The binder, a nanobody (VHH), covered a mostly helical face of the bacterial ribonuclease P protein component, together with the loop at the target's C-terminal end. This surface mixes exposed leucine and isoleucine side chains with serines and charged residues. All structures and binding outcomes described here were computed, and none was measured.

Target sequence: MKRELRLKSSKDFKRVRQDGEIYSHPLVVLFAIQNQLEFTRIGVAAGKTIGNAVTRNKIKRRLRAILTDIHKSLKPGWDILVIARKPSRDASFEGLKEAISGQVLRAGLLANNK

Starting nanobody: QVQLVESGGGLVQAGGSLRLSCAASGSVSSISLMGWYRQAPGKQRELVAVIFKSGSTLYADSVEGRSTISSDNAKNTVYLQLSSLKPEDTAVYYCNAILNWGLSDSGAEQYWGQGTQVTVSS

Computed backbone of the complex, before any changes:
């Protein structure tokens, strides 16, 4: 995923968590809020309760891969933050993809087409 | 290209049940998931239920425990069983199919049915 499509600053993470709409699943929580840009930015996080740094980085890599795969299908102009919950540590890639996909659909973030 | 045809809507008393059907035709092998949405007058379209190709399902909180989504792959048909219906369930119900979900270089395509009216009387 290109660097400009990543939600990186702590200020942006805080804004999305505090002011965004919340969509919860046992594996992940998705936060979403409109931004003022022509494109959607994606951020991921895994808290210390997930495990050590190696475990957290593995989970974040999987979240980014899924979100990269679906980014073209998303509405432009949104800041999206996906936070891993502890059970995601043991989830299959397909299960994690379905969990994230479900929250994207609940949030109405899929781009309109035909 | 996919066409979706809903059926099964109608007028039902509160506490009753309905089964909605959505038959898909066309490029059905490309369908990644199918779902049901609904739109009440003056409200935004909202998700009701989704079924993934894996068979996994997802329900909106408003219908959890009162609905079941299922599929008959031989007929390319998805069903939504609604039970314990309430007047607030009154809406046009739309079938949705999403093709090529999660493919980074092609993007997903959405297709919608024409909708079927469900009216729940008190």
């Amino acid at each position: 995923m290109k660097r400009e499509l990543r939600l990186k600053s702590s200020k942006d993470f805080k804004r999305v968590r505090q002011d965004g709409e919340i969509y919860s699943h046992p594996l992940v929580v998705l936060f979403a809020i409109q931004n003022q840009l022509e494109f959607t930015r994606i951020g991921v996080a895994a808290g210390k309760t997930i495990g050590n740094a190696v475990t957290r980085n593995k989970i974040k890599r999987r979240l980014r891969a899924i979100l990269t795969d679906i980014h073209k299908s998303l509405k432009p102009g949104w800041d999206i933050l996906v936070i891993a919950r502890k059970p995601s540590r043991d989830a299959s890639f397909e299960g994690l993809k379905e969990a994230i996909s479900g929250q994207v659909l609940r949030a109405g973030l899929l781009a309109n087409n035909k | 290209q996919v066409q979706l045809v809903e059926s099964g809507g109608g007028l039902v008393q509160a506490g009753g049940s309905l089964r909605l059907s959505c038959a898909a035709s066309g490029s059905v092998s490309s369908i990644s998931l199918m779902g049901w949405y609904r739109q009440a007058p003056g409200k935004q379209r909202e998700l009701v239920a989704v079924i993934f190709k894996s068979g996994s399902t997802l329900y909106a909180d408003s219908v959890e425990g009162r609905s079941t989504i299922s599929s008959d792959n031989a007929k390319n048909t998805v069903y939504l069983q609604l039970s314990s219906l309430k007047p607030e369930d009154t809406a046009v119900y739309y079938c949705n199919a999403i093709l090529n979900w999660g493919l980074s270089d092609s993007g997903a395509e959405q297709y919608w049915g024409q909708g079927t009216q469900v009216t729940v009387s008190s």

Residues are numbered sequentially along each chain, not by an antibody scheme. In the starting model, the binder's CDR2 lay along the target helix carrying Glu98, Ser101, Leu105 and Arg106. CDR3 reached the target's Ile70, Lys72 and Ser73 on another helix, and its Leu110 and Ala111 in the terminal loop.

## Variant 1: S54K+S56R+W101Y

S54K+S56R+W101Y left predicted binding about the same as in the starting design, which was kept. Both CDR2 serines had hydrogen-bonded to the target's Glu98. Lys54 found no steady partner, while Arg56 formed a salt bridge with that glutamate. In CDR3, Tyr101 reproduced the tryptophan's contacts with the target's Ile70, Ser73, Ser101 and Leu110. Gains and losses may have cancelled.

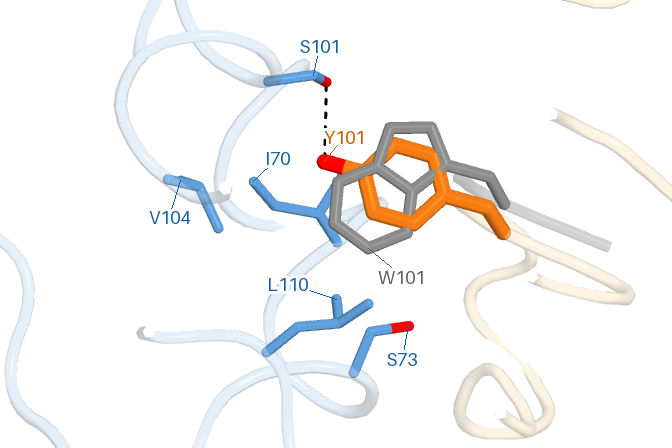
W101Y beside the target's Ile70, Ser73, Ser101 and Leu110, with the old side chain in gray, the new one in orange and target residues in blue. The close-ups each come from a single predicted structure, whose polar contacts are dashed; the description keeps to bonds found in a majority of the models.

## Variant 2: F52R

F52R brought a large predicted loss. Phe52 in CDR2 had rested against the target's Glu98 and Ser101. Arginine still touched Glu98 and hydrogen-bonded to Ser101, but made no salt bridge, and the binder's Ser54 and Ser56 both lost their bonds to Glu98. The flexible, charged chain probably supported this loop less well than a flat ring.

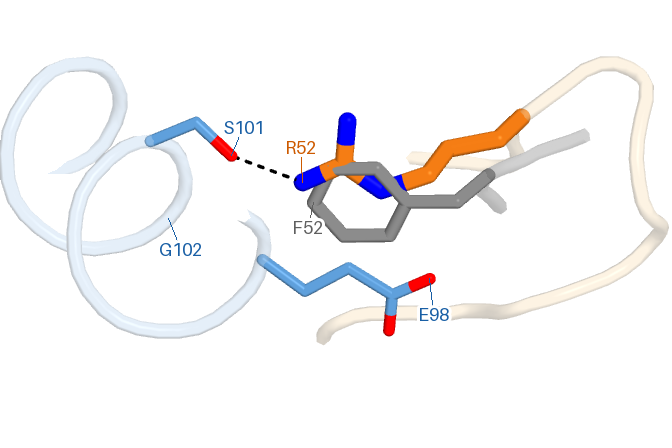
F52R with the target's Glu98, Ser101 and Gly102.

## Variant 3: S54N+W101T+L103Y

With S54N+W101T+L103Y, the modelled interface deteriorated sharply. The complex could not be placed reliably, so no new contacts could be read. Shrinking the binder's Trp101, which had spanned both target helices, is a plausible cause, although CDR2's Ser54 and CDR3's peripheral Leu103 changed too.

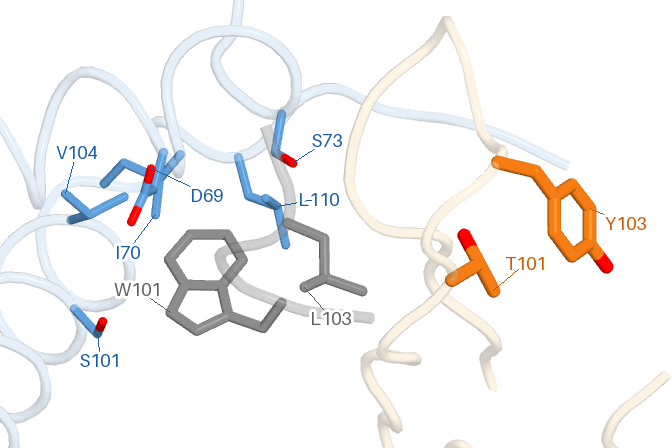
W101T and L103Y laid onto the earlier design's pose, near the target's Asp69, Ile70, Ser73 and Ser101.

## Variant 4: S54G

S54G was level with the starting design by the score and was not adopted. Without the serine hydroxyl, this position only grazed the target's Glu98, and the backbone bond from the binder's Tyr59 to the target's Arg106 also went. Neither bond appeared essential.

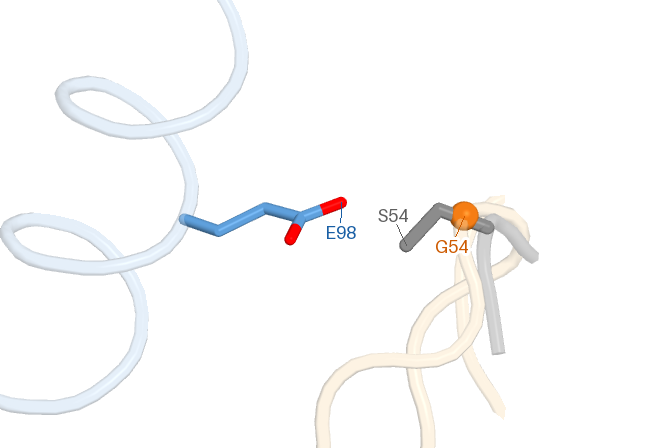
S54G next to the target's Glu98.

## Variant 5: F52G+L103K+D105T

F52G+L103K+D105T was predicted to bind much worse. Gly52 made no steady contact where the ring had been. In CDR3, Lys103 stayed as marginal to the target's Asp69 as leucine had been, and Thr105 lacked the aspartate's backbone bond to the target's Lys72. A new salt bridge from the binder's Asp61 to the target's Arg106 did not compensate. The missing ring may have mattered most, but it was not tested alone.

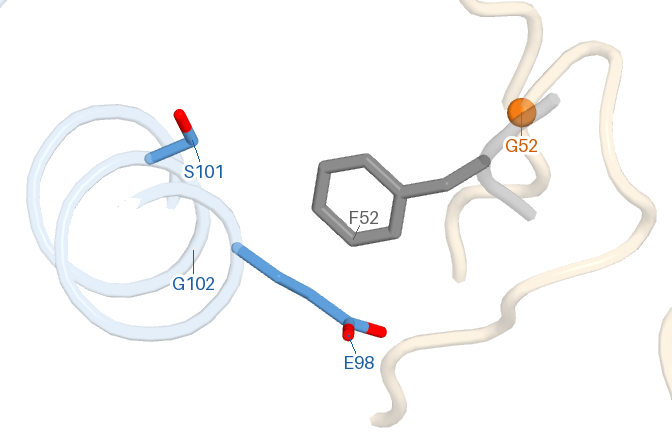
F52G opposite the target's Glu98, Ser101 and Gly102.

## Variant 6: F52S+S56E+Y59W

Predicted binding was far weaker for F52S+S56E+Y59W, which yielded no trustworthy pose. These CDR2 mutations removed the ring at 52, put an acid where a serine had bonded to the target's acidic Glu98, and enlarged the residue beside its Arg106. Lost packing and charge repulsion are both possible explanations.

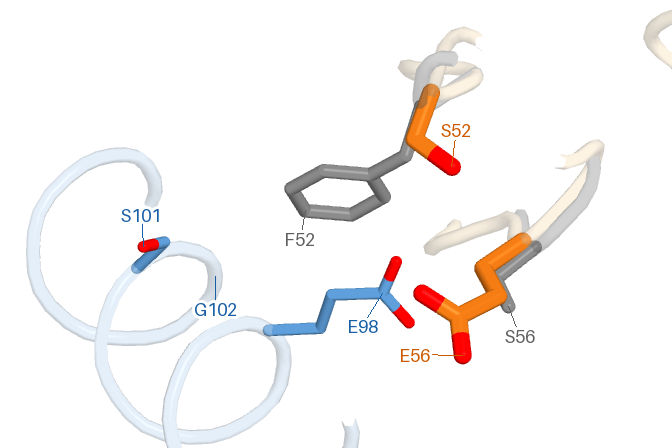
S56E and F52S laid onto the earlier design's pose, with the target's Glu98, Ser101 and Gly102.

## Variant 7: F52Y

F52Y made no appreciable difference to predicted binding and was set aside. Tyrosine kept the packing on the target's Glu98 and added hydrogen bonds to its Ser101 and to the backbone of Glu98 and Gly102. Meanwhile, the binder's Trp101 lost its own bond to Ser101 and its contact with Ser73. The ring seemed to be what counted, with the hydroxyl largely trading one polar contact for another.

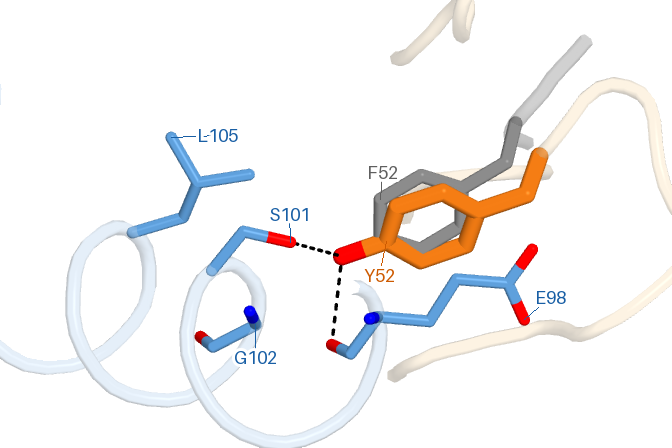
F52Y among the target's Glu98, Ser101, Gly102 and Leu105.

## Variant 8: W101F

W101F gave a predicted gain and became the best design so far. Phenylalanine covered the same target residues as tryptophan (Ile70, Ser73, Ser101 and Leu110) but could not hydrogen-bond to Ser101. The binder's Leu33 and Ile98 now reached the target's Leu105, and its Asp61 paired with Arg106, while Tyr59 lost its bond to that arginine. A compact, nonpolar ring may have let the surrounding hydrophobic surfaces settle closer together.

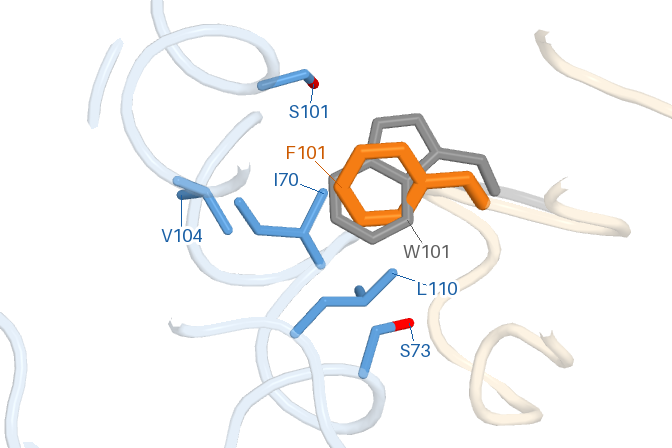
W101F against the target's Ile70, Ser73, Ser101, Val104 and Leu110.

## Variant 9: S32F+S56G+Q110L

Added to W101F, S32F+S56G+Q110L was superior by the score and was carried forward as the best design so far. In CDR1, Phe32 packed on the target's Lys97 and Glu98, where serine had made no steady contact. Gly56 gave up a bond to Glu98. In CDR3, the binder's Leu110 exchanged glutamine's hydrogen bonds to the terminal loop for packing on the target's Ser73, Leu110 and Ala111.

The pose shifted as well. The binder's Phe101 reached the target's Ile66 and Asp69, and framework Arg45 bonded to its Asn113, while the Asp61 salt bridge disappeared. Greater nonpolar coverage probably helped, though this variant alone could not apportion the credit.

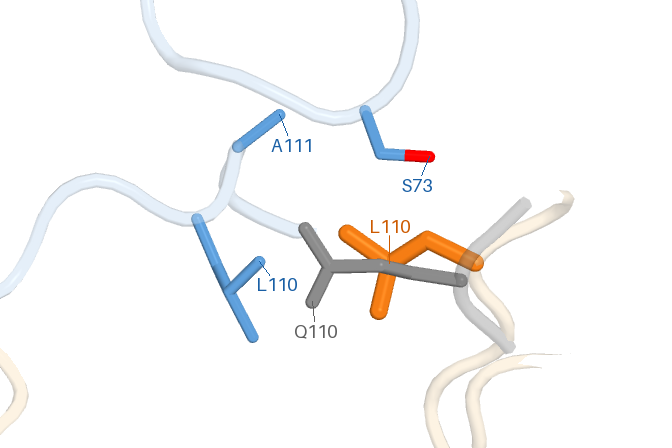
Q110L with the target's Ser73, Leu110 and Ala111, the old binder laid onto the new pose.

## Variant 10: F32M+F52Y+N100D

F32M+F52Y+N100D was far inferior by the score. Met32 held on to the target's Lys97 but not Glu98, and Tyr52 again bonded to the helix backbone. In CDR3, Asp100 formed a salt bridge with the target's Lys97 while also approaching its like-charged Glu94. The pose moved, and the binder's Leu47 and Ile98 came away from the target's Leu105 and Leu110, respectively. Tyrosine had been tolerated earlier, so suspicion falls more on positions 32 and 100.

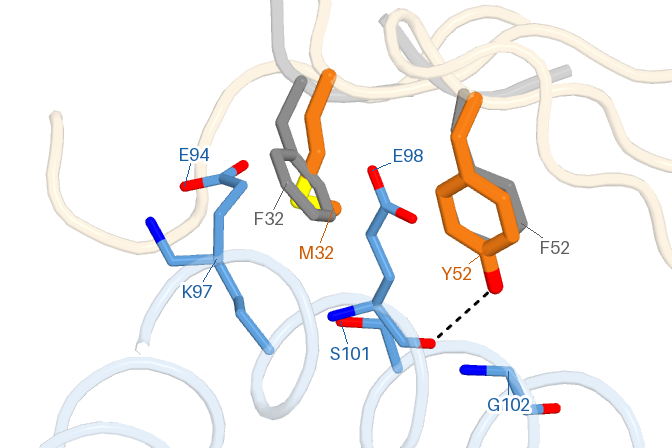
F52Y and F32M near the target's Glu94, Lys97, Glu98, Ser101 and Gly102.

## Variant 11: L110Q

Restoring the binder's original glutamine with L110Q caused a large predicted loss. Gln110 touched the target's Leu110 and Asn113 and bonded to the backbone of Ala111, but did not reach Ser73. The pose shifted, drawing the binder's Phe101 off the target's Ile66 and Asp69 and breaking Arg45's bond to Asn113. This single reversion showed that the leucine mattered here, probably by holding the pose through nonpolar packing.

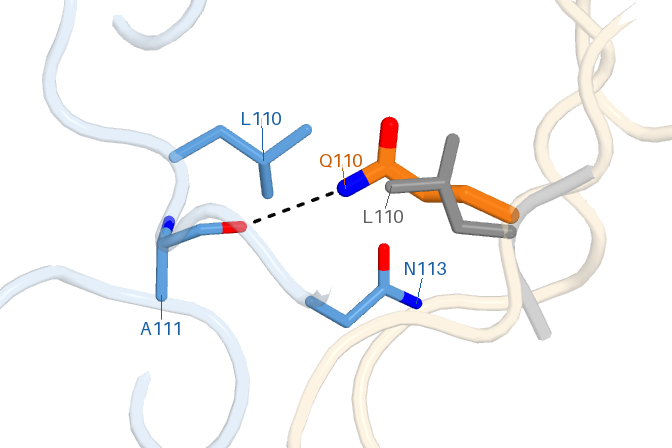
L110Q beside the target's Leu110, Ala111 and Asn113, the old binder laid onto the new pose.

## Variant 12: S106D

The modelled interface deteriorated badly with S106D. The backbone of this CDR3 serine had bonded to the target's Lys72, whereas aspartate merely brushed Lys114. In the altered pose, the binder's Arg45 and Leu47 lost the target's Asn113 and Leu105. An acid near lysines might look attractive, but no salt bridge formed, and the loop may have needed the small, neutral residue to keep its shape.

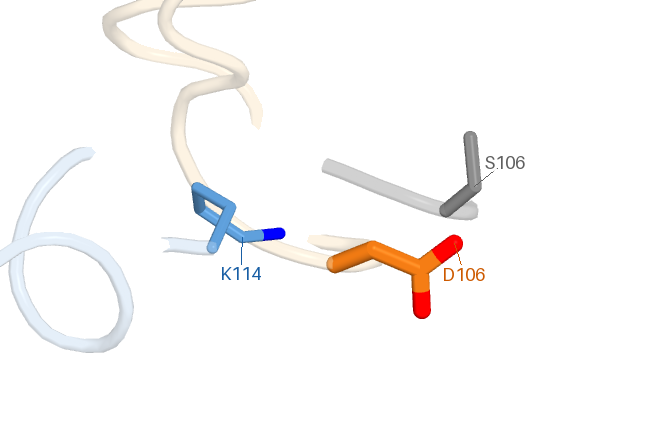
S106D near the target's Lys114, the old binder laid onto the new pose.

## Variant 13: S30K

S30K produced neither a predicted gain nor a loss and was not kept. This CDR1 position made no steady target contact as serine or lysine, so the added charge apparently had nothing to act on.

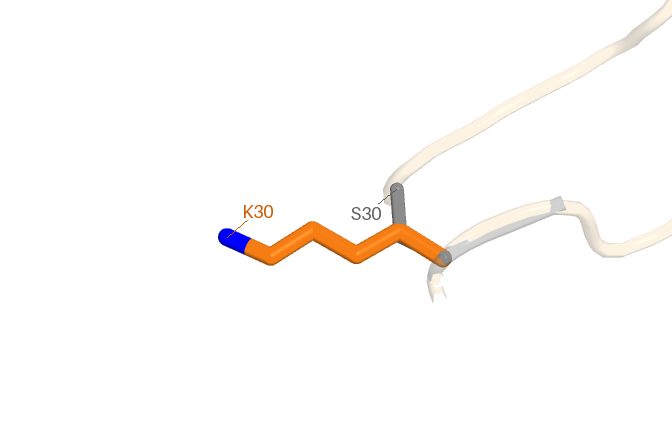
S30K, with no target residue close enough to be drawn.

## Variant 14: T57I

Predicted binding was also essentially unchanged by T57I, and threonine stayed. Although it sat in CDR2, neither side chain engaged the target steadily, which probably explains the tolerance.

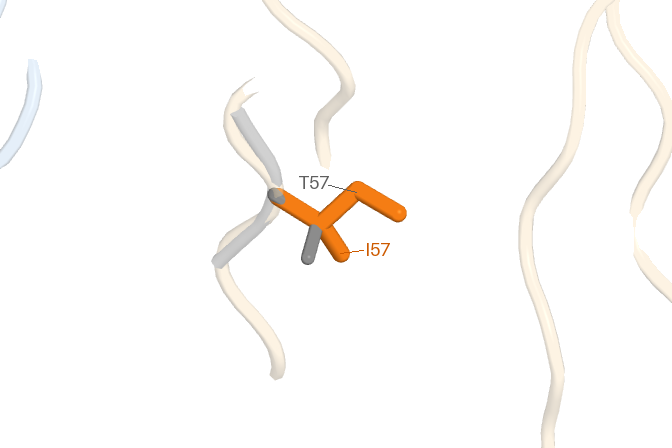
T57I, with no target residue within drawing distance.

## Variant 15: N100V

N100V was predicted to bind far worse. The binder's Asn100 had only skimmed the target's Asp69, and valine made no steady contact. Yet the pose changed, and the binder's Arg45, Val50 and Ile98 lost the target's Asn113, Leu105 and Leu110, respectively. Direct contacts at this position do not explain the result. Asparagine may have helped shape CDR3 next to Phe101.

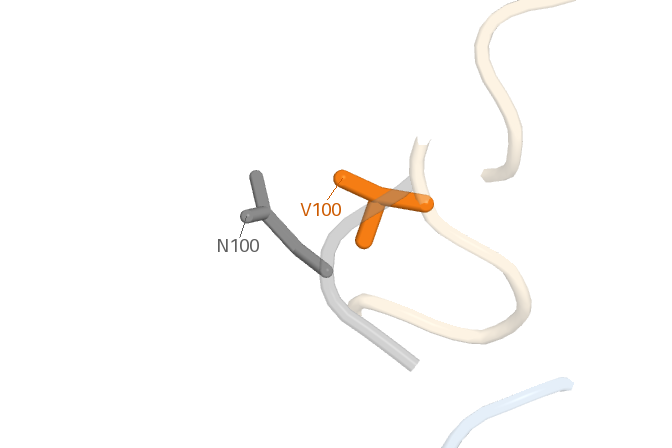
N100V, with no target residue near enough to appear.

## Variant 16: L110V

L110V made predicted binding much weaker. The shorter side chain hardly reached the target's Leu110 and no longer packed on Ser73 or Ala111, and the binder's Arg45 lost its bond to Asn113. Taken with the glutamine result, this suggests that the position needed both nonpolar character and leucine's length.

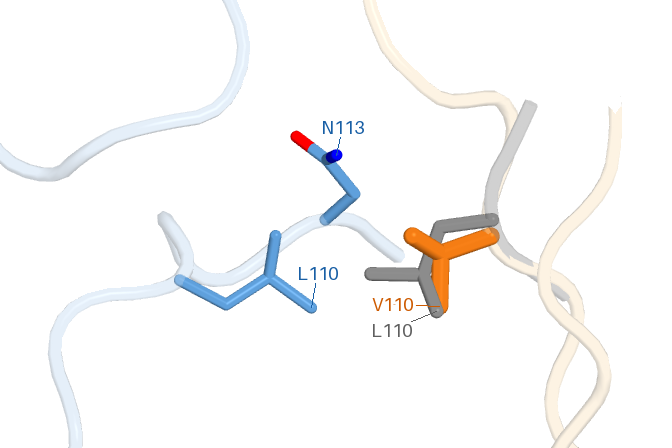
L110V with the target's Leu110 and Asn113, the old binder laid onto the new pose.

## Variant 17: F32S+F101W+L110Q

F32S+F101W+L110Q, a return to the starting residues at these positions, was inferior by the score. Ser32 left the target's Lys97 and Glu98 uncovered, and Gln110 lost the packing on Ser73 and Ala111. As the pose shifted, Trp101 bonded to the target's Ser101 again but lacked phenylalanine's contacts with Ile66, Asp69 and Lys97. The predicted loss was milder than for L110Q alone, suggesting that these positions did not act independently.

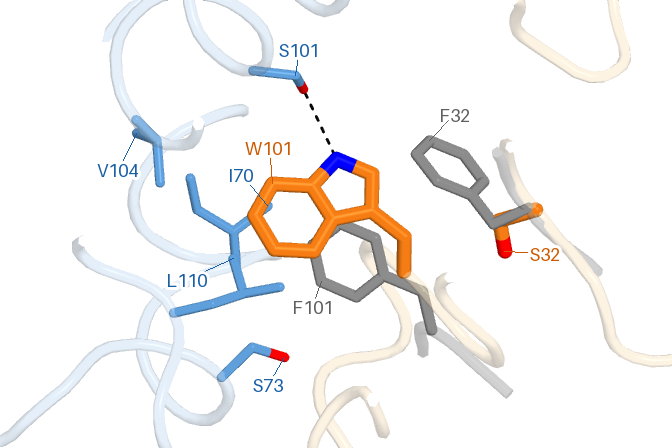
F101W and F32S with the target's Ile70, Ser73, Ser101, Val104 and Leu110, the old binder laid onto the new pose.

## Variant 18: K53S

With K53S the modelled interface improved, and the mutation was kept. Neither lysine nor serine at this CDR2 position touched the target steadily, but the binder's Leu58 gained packing on the target's Leu105. The effect was presumably indirect, perhaps a small adjustment of the loop.

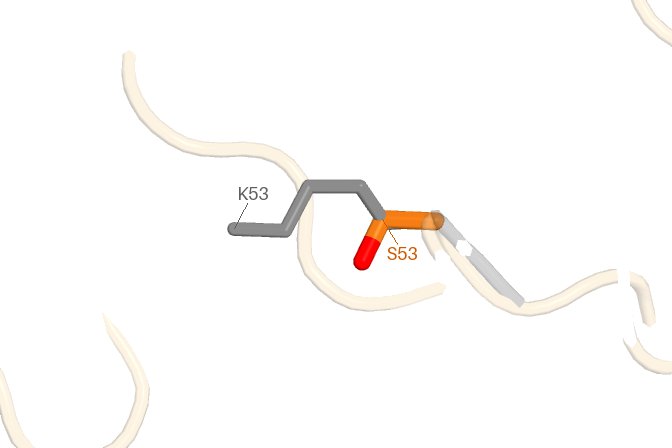
K53S, with no target residue in range to be drawn.

## What this target wants

Variant 18 was the best design overall, carrying S32F+K53S+S56G+W101F+Q110L. It was predicted to bind far better than the starting design, with a confidently modelled interface.

Final sequence: QVQLVESGGGLVQAGGSLRLSCAASGSVSSIFLMGWYRQAPGKQRELVAVIFSSGGTLYADSVEGRSTISSDNAKNTVYLQLSSLKPEDTAVYYCNAILNFGLSDSGAELYWGQGTQVTVSS

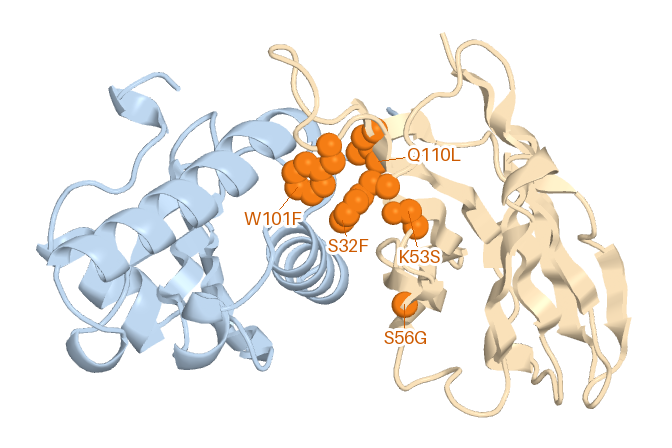
The whole final complex, with the target in pale blue, the binder in pale orange and the side chains that differ from the start as orange spheres.

The predictions favor well-fitted nonpolar side chains on this surface. At binder position 101 they favor phenylalanine, lying against the target's Ile66, Asp69, Ile70 and Lys97. At binder position 110 they favor leucine over valine or glutamine, to reach the target's Ser73, Leu110 and Ala111. An aromatic ring at 52 suited the target's Glu98, and Phe32 covered the same helix, though its contribution was never isolated. The binder's Leu47, Val50 and Leu58 surrounded the target's Leu105, and Ile98 met its Leu110.

The models also favor retaining the binder's Asn100 and Ser106, which may shape CDR3, and serine over lysine at 53. Binder positions 30, 54 and 57 tolerated the single mutations tried. The changes to avoid are removing the rings at 52 or 101, shortening the leucine at 110, and giving up packing for a hydrogen bond or a charge, since none of the variants with a newly charged side chain improved predicted binding.